User: How does a small helical binder grip a site crowded with positive charge? The target is a Tat pathway signal protein, possibly just one domain of it.

Target: MRRRDLFALGTLAVAATAAGSASAGGPTSSSGTVAPSLNIAGVGVPIIAGGRIRNYVFVTLRLTLGSGQTPEMMRAKEPYYRDALVRQAHRTPFVLADDWTRVDSEAISAWLMRAAPSISGAGSIASAEVALQTPRRRTGVRPV

Starting binder: DDERRVLRGRILDVIAIVLMEYPDITVEREEKLVEKMVKLVQEGKVKSPEEMEEAARKIIKEI

This is the structural model for those sequences.
């Protein structure tokens, strides 16, 4: 008599997901040794060409904090980062020559690193990135 | 000084949702809108992002 009760698999799969290996890796910034970060979401960056606003791209900035900085200290600086970025985009636009549905995210990151000392102090951020970008208009906004 | 700069940043982010409805608006007209919005906020007439959006929708039609 063979039994078709080949089941430890379903239960083990649930236990494996509860193993929390994913929670131990990425999301557990609580390890305390991972540099904290500040997310600045929903920054409306204008795509400016020919003195006119052609589109908006909404970006999320991720600022990895420098040594001695906490999210609380840096959260007070968020409005200054927003202001500085959108003002810079009006002066020297972060526009790609052939795509008005995206920003020049490398240029934004580089500029944020240059601006951070005057906004929140030397060494206040270790890195800056555009973590997400969402154009308002996906079509009909091409530099022709 | 710093307060005004922060406020301008907040306004610029909020008005994006309004200005998307005005294709090819000039940056000069955008600046006129921003200056009027700064005055309203400083006078305490507009506070929340929702109030900022509503005010921007009205002002942009007038300038």

Model: It has to cover the hydrophobic patches while accommodating the charges around them. Here the target's helices present Val86 and His90 among Arg82, Asp83 and Arg87, while its strands present Ile53, Tyr56 and Phe58 near Arg52 and Arg54. The binder lays its first helix across this surface, and the following loop makes backbone hydrogen bonds to a strand. All structures and outcomes here are computed, with no laboratory measurement behind them.

User: Call the best design so far the parent, and compare each variant with it. What does R5N+G9N do?

Model: The modelled interface deteriorates sharply. In the binder's first helix, Asn5 removes a positive charge near target Arg87, and Asn9 hydrogen-bonds to target Asp83 and touches Val86, both of which glycine only grazed. However, binder Leu12 loses contact with Val86. A side chain at position 9 may hold the helix away, though the paired changes leave that uncertain.

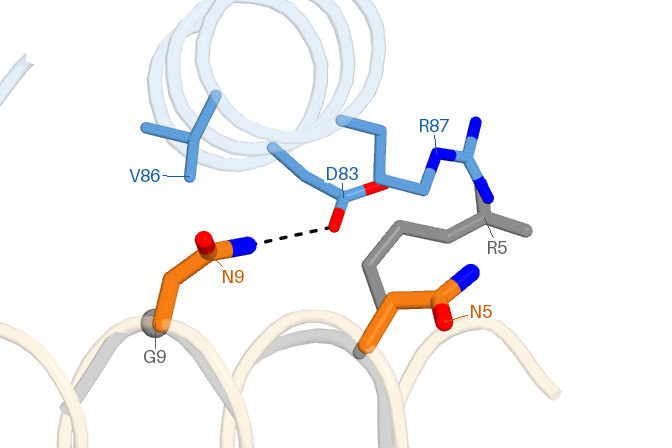
R5N+G9N near target Asp83, Val86 and Arg87, with the old binder overlaid on the new pose, old side chains gray, new ones orange and target residues blue. The close-ups each come from a single predicted structure, whose polar contacts are dashed; some don't hold up in repeat predictions, and the text doesn't count them.

User: And V6I+L19M?

Model: This variant is predicted to bind far worse. In the parent's first helix, Val6 rests on target Pro79 and Tyr80, and Leu19 on Tyr56. Both replacements remain hydrophobic, yet no reliable pose emerges, so the contacts cannot tell us why.

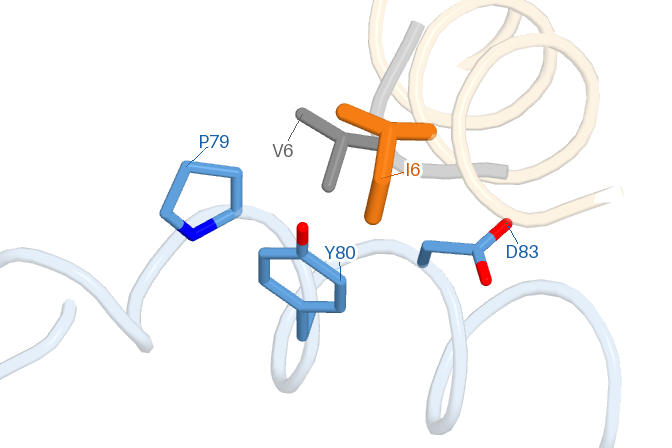
V6I beside target Pro79, Tyr80 and Asp83.

User: What about L12K+L19F?

Model: The pair is predicted to diminish binding. Binder Lys12 still meets target Val86 and His90, while Phe19 extends beyond Tyr56 to Ile53, Arg54, Asn55, Arg136 and Arg137. The wider contact brings no net benefit. Lysine's charge on a partly hydrophobic patch could be the cost, but so could the ring's bulk.

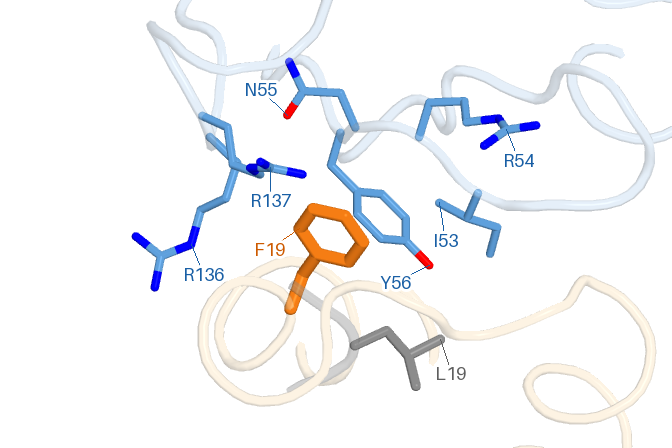
L19F among target Ile53, Arg54, Asn55, Tyr56, Arg136 and Arg137.

User: How does V27T+E30R fare in the second helix?

Model: It is predicted to be very harmful, leaving no dependable pose. In the parent, Val27 nestles against target Ile48 and Gly51, and Glu30 hydrogen-bonds to target Tyr56 and His90. Threonine makes a greasy contact polar, and arginine brings positive charge toward an already positive surface. Either could be responsible.

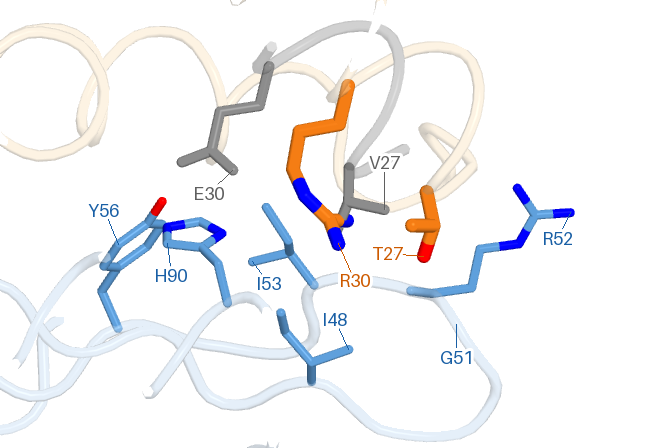
V27T+E30R near target Ile48, Gly51, Ile53, Tyr56 and His90.

User: What happens with T26S+E30S?

Model: The modelled interface improves, and this becomes the parent. Binder Ser26, in the loop, only brushes target Arg52, where threonine sat against it. Ser30 gives up glutamate's hydrogen bonds and just grazes Ile53. Meanwhile, binder Val27 gains contact with Arg52 and Asp13 with Arg82 and Val86, although Leu12 leaves Val86. Smaller side chains may let their neighbors settle, but neither change can be credited alone.

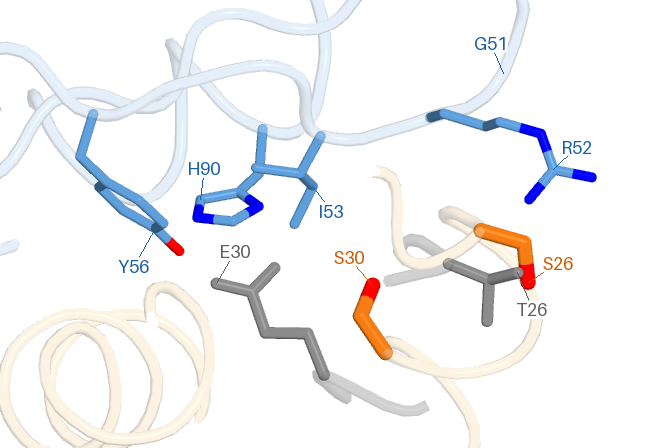
T26S+E30S near target Gly51, Arg52, Ile53, Tyr56 and His90.

User: What does G9D do to that parent?

Model: Predicted binding drops steeply, and the binder has no settled placement. Its Gly9 lies just off target Asp83, Val86 and Arg87. Aspartate could be repelled by Asp83, but the earlier neutral asparagine suggests that lack of room also matters.

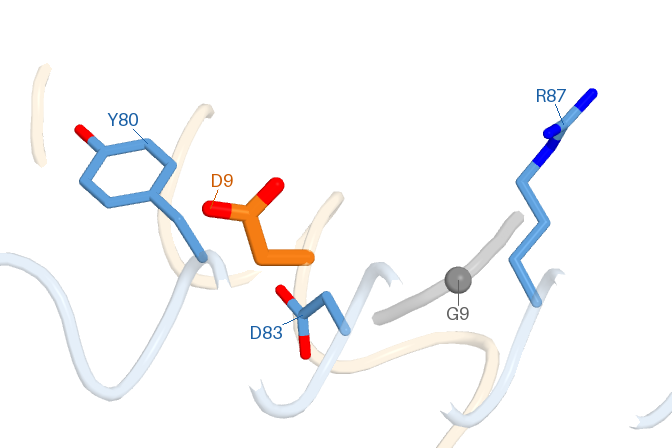
G9D laid onto the parent's pose, near target Tyr80, Asp83 and Arg87.

User: And D13Q+I25V?

Model: This one is predicted to bind worse. Gln13, in the binder's first helix, trades a salt bridge with target Arg82 for a hydrogen bond to Asp83. In the loop, Val25 keeps the backbone bond to target Ile53 but loses isoleucine's packing against it. Both losses are plausible costs, even though binder Leu12 picks up Val86 and Arg87.

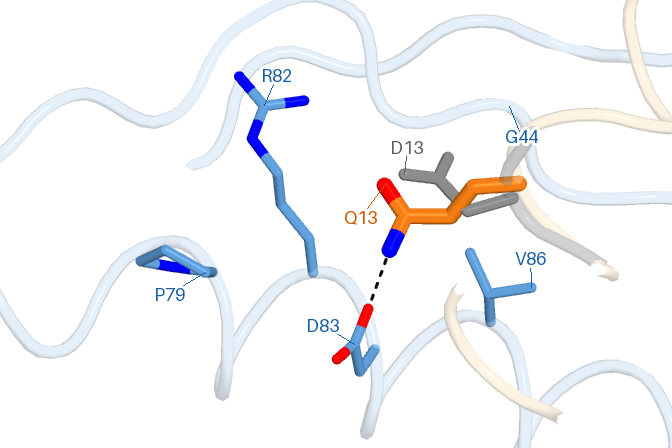
D13Q near target Arg82, Asp83 and Val86.

User: What about R5Q alone?

Model: The change is predicted to be harmful. Binder Arg5 lies against target Arg87 despite their like charges. Gln5 keeps that contact and adds a hydrogen bond involving the backbone, but the pose shifts, bringing binder Val14 against target Phe7. Arginine may help position the helix, though the local contacts do not explain the result.

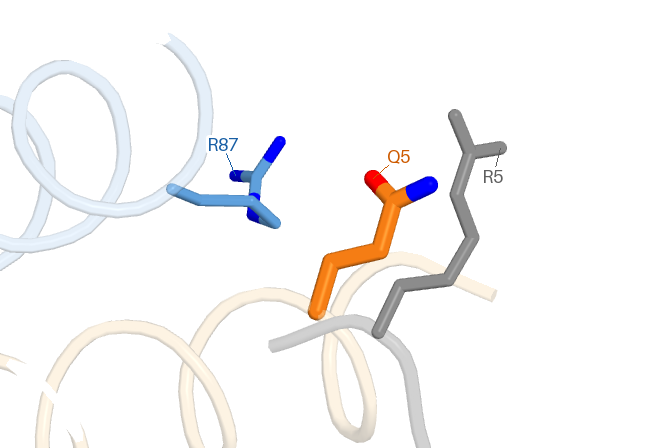
R5Q beside target Arg87.

User: How does V27L compare?

Model: The modelled interface deteriorates greatly. Binder Leu27 retains contact with target Ile48 and Gly51, including the backbone bond to Gly51, but loses Arg52. That is a small visible difference for so large an effect. Valine's compact shape may matter here, as well as its hydrophobicity.

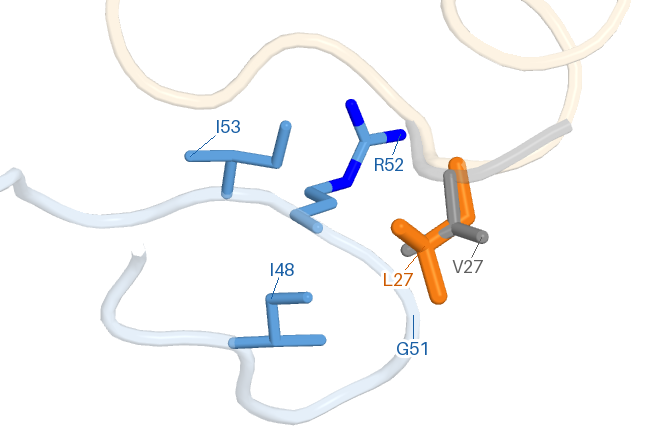
V27L near target Ile48, Gly51, Arg52 and Ile53.

User: And A16Y, in the first helix?

Model: It is predicted to diminish binding severely, and no trustworthy pose remains. Binder Ala16 sits directly against target Tyr56. A space that fits a methyl group probably cannot take an aromatic ring.

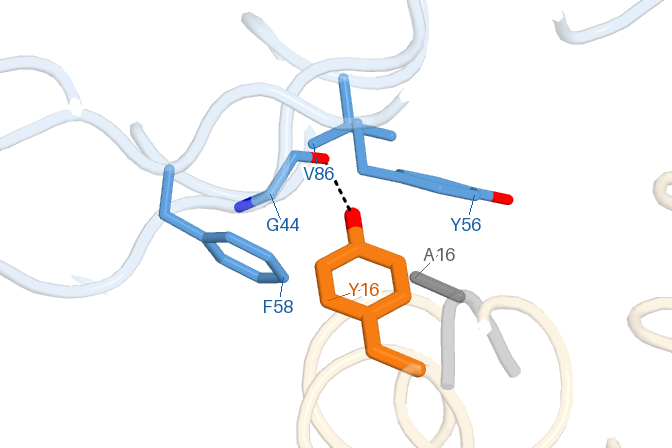
A16Y near target Gly44, Tyr56, Phe58 and Val86.

User: What does I25M give?

Model: It gives a variant predicted to bind worse. Like valine before it, binder Met25 preserves the backbone bond to target Ile53 and loses the side-chain packing. With only one change made, this is better evidence that isoleucine's shape suits the spot.

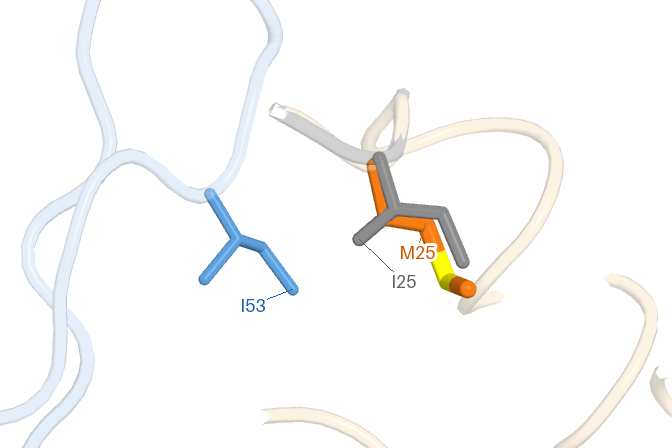
I25M beside target Ile53.

User: How about G9N+E50A?

Model: Together they are predicted to be strongly harmful. Position 50, in the binder's third helix, has no consistent target contact before or after. Asn9 now meets target Tyr80 in a shifted pose, where binder Arg5 leaves Arg87 and Leu12 exchanges His90 for Val86 and Arg87. Crowding at position 9 again seems likely, although an indirect effect of E50A remains possible.

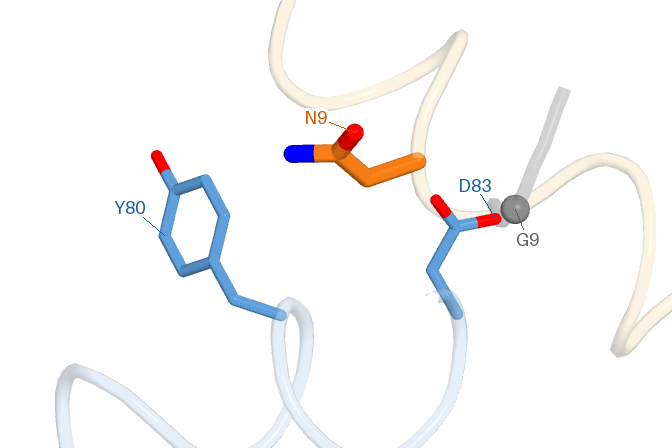
G9N near target Tyr80 and Asp83, with the old binder overlaid on the new pose.

User: What is the effect of D24W?

Model: The variant is predicted to bind much worse and lacks a credible pose. In the parent's loop, Asp24 makes backbone hydrogen bonds with target Arg52 and Ile53 and a salt bridge with Arg54. Tryptophan cannot form the salt bridge, and its bulk may obstruct the backbone pairing.

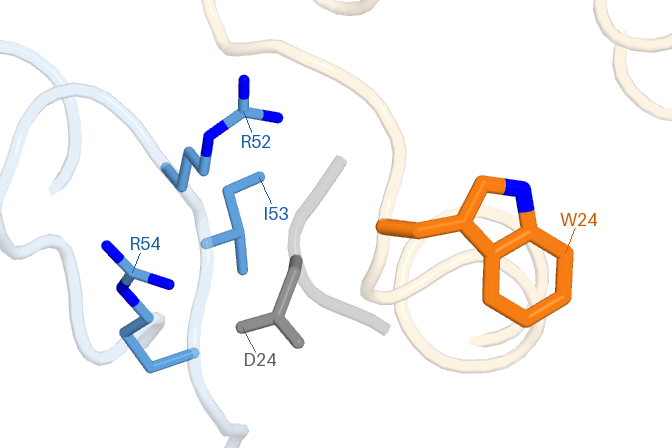
D24W laid onto the parent's pose, beside target Arg52, Ile53 and Arg54.

User: And R5Y+D13W?

Model: The modelled interface deteriorates badly. The pose shifts, with binder Tyr5 moving from target Arg87 to Pro79, Tyr80 and Asp83, and Trp13 lying on Gly42 and Phe58. The salt bridge to Arg82 disappears, as does binder Leu12's contact with His90. The rings appear to find new partners at the expense of the original fit.

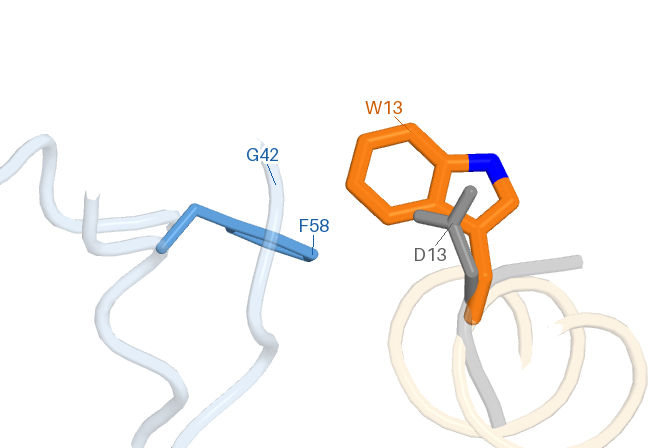
D13W near target Gly42 and Phe58, with the old binder overlaid on the new pose.

User: What about D1S?

Model: This change is predicted to be helpful and is carried forward. Neither aspartate nor serine at the binder's N-terminus makes steady contact with the target, so the contacts offer no explanation.

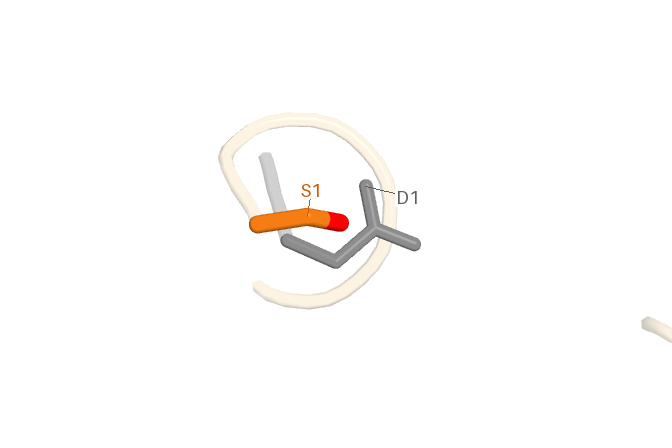
D1S, with no target residue close enough to be drawn.

User: How does D2G+I17E do?

Model: Predicted binding is far worse, with no convincing pose. Neither binder position steadily touches the target in the parent, so the cause may be indirect. Glycine can loosen the first helix, and replacing isoleucine with glutamate could disturb the binder's own packing.

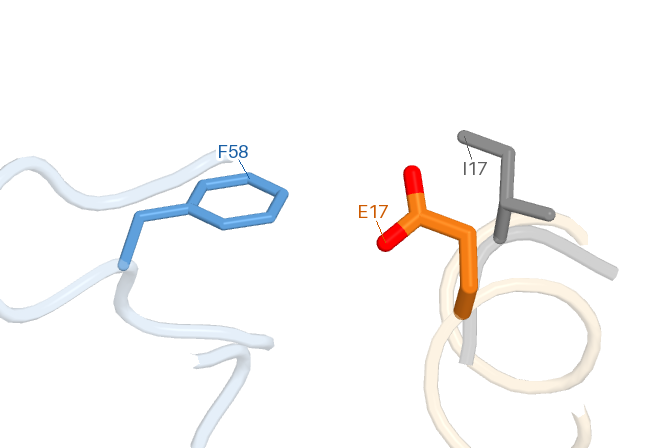
I17E laid onto the parent's pose, near target Phe58.

User: And M20A+D24G?

Model: The pair is predicted to boost binding and is kept. Binder Ala20 still touches target Tyr56, Phe58 and Arg136, as methionine did. Gly24 loses the salt bridge to Arg54 but retains the backbone bonds with Arg52 and Ile53. Binder Leu12 regains Val86, Ala16 reaches Phe58, and Pro23 meets Arg137. Less bulk may allow closer seating, though the two contributions cannot be separated. With tryptophan so unfavorable at position 24, space probably matters more there than charge.

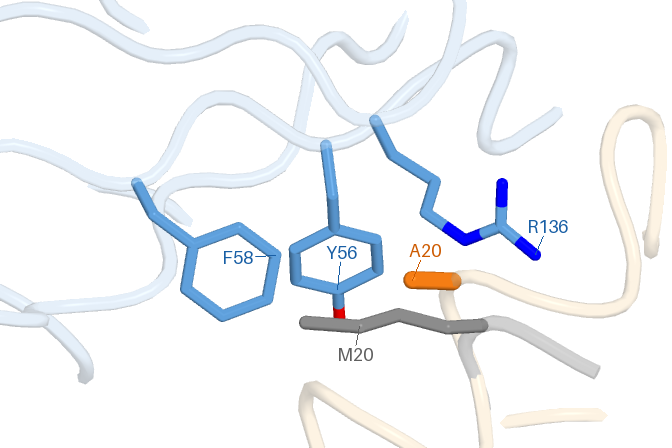
M20A against target Tyr56, Phe58 and Arg136.

User: Which design comes out best overall?

Model: The one carrying D1S+M20A+D24G+T26S+E30S. It is predicted to bind far better than the starting design, and its interface is modelled with confidence.

Final binder: SDERRVLRGRILDVIAIVLAEYPGISVERSEKLVEKMVKLVQEGKVKSPEEMEEAARKIIKEI

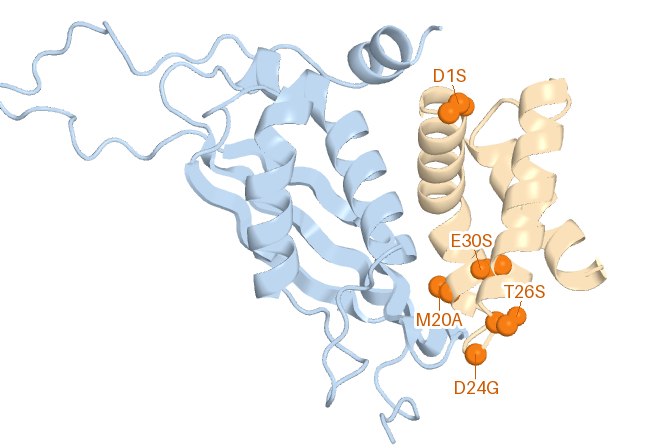
The whole final complex, with the target pale blue, the binder pale orange and side chains that differ from the start shown as orange spheres.

User: So what does this target want from a binder?

Model: The predictions favor a close fit built from modest side chains. Along the binder's first helix, that means Leu12 on target Val86 and His90, Asp13 paired with Arg82, and Leu19 on Tyr56, though these were only varied alongside other changes. Glycine suits position 9, and alanines at 16 and 20 lie on target Tyr56 and Phe58. Binder Arg5 is preferred to glutamine, despite ending up near target Arg91.

The binder's loop and second helix supply backbone bonds, from Gly24 and Ile25 to target Ile53 and from Val27 to Gly51. The predictions favor isoleucine at 25 and valine at 27, even over other hydrophobic residues, and serines at 26 and 30 as a pair. They argue against adding a side chain at 9, placing large rings at 16 or 24, or assuming that an extra contact or hydrogen bond makes a better design.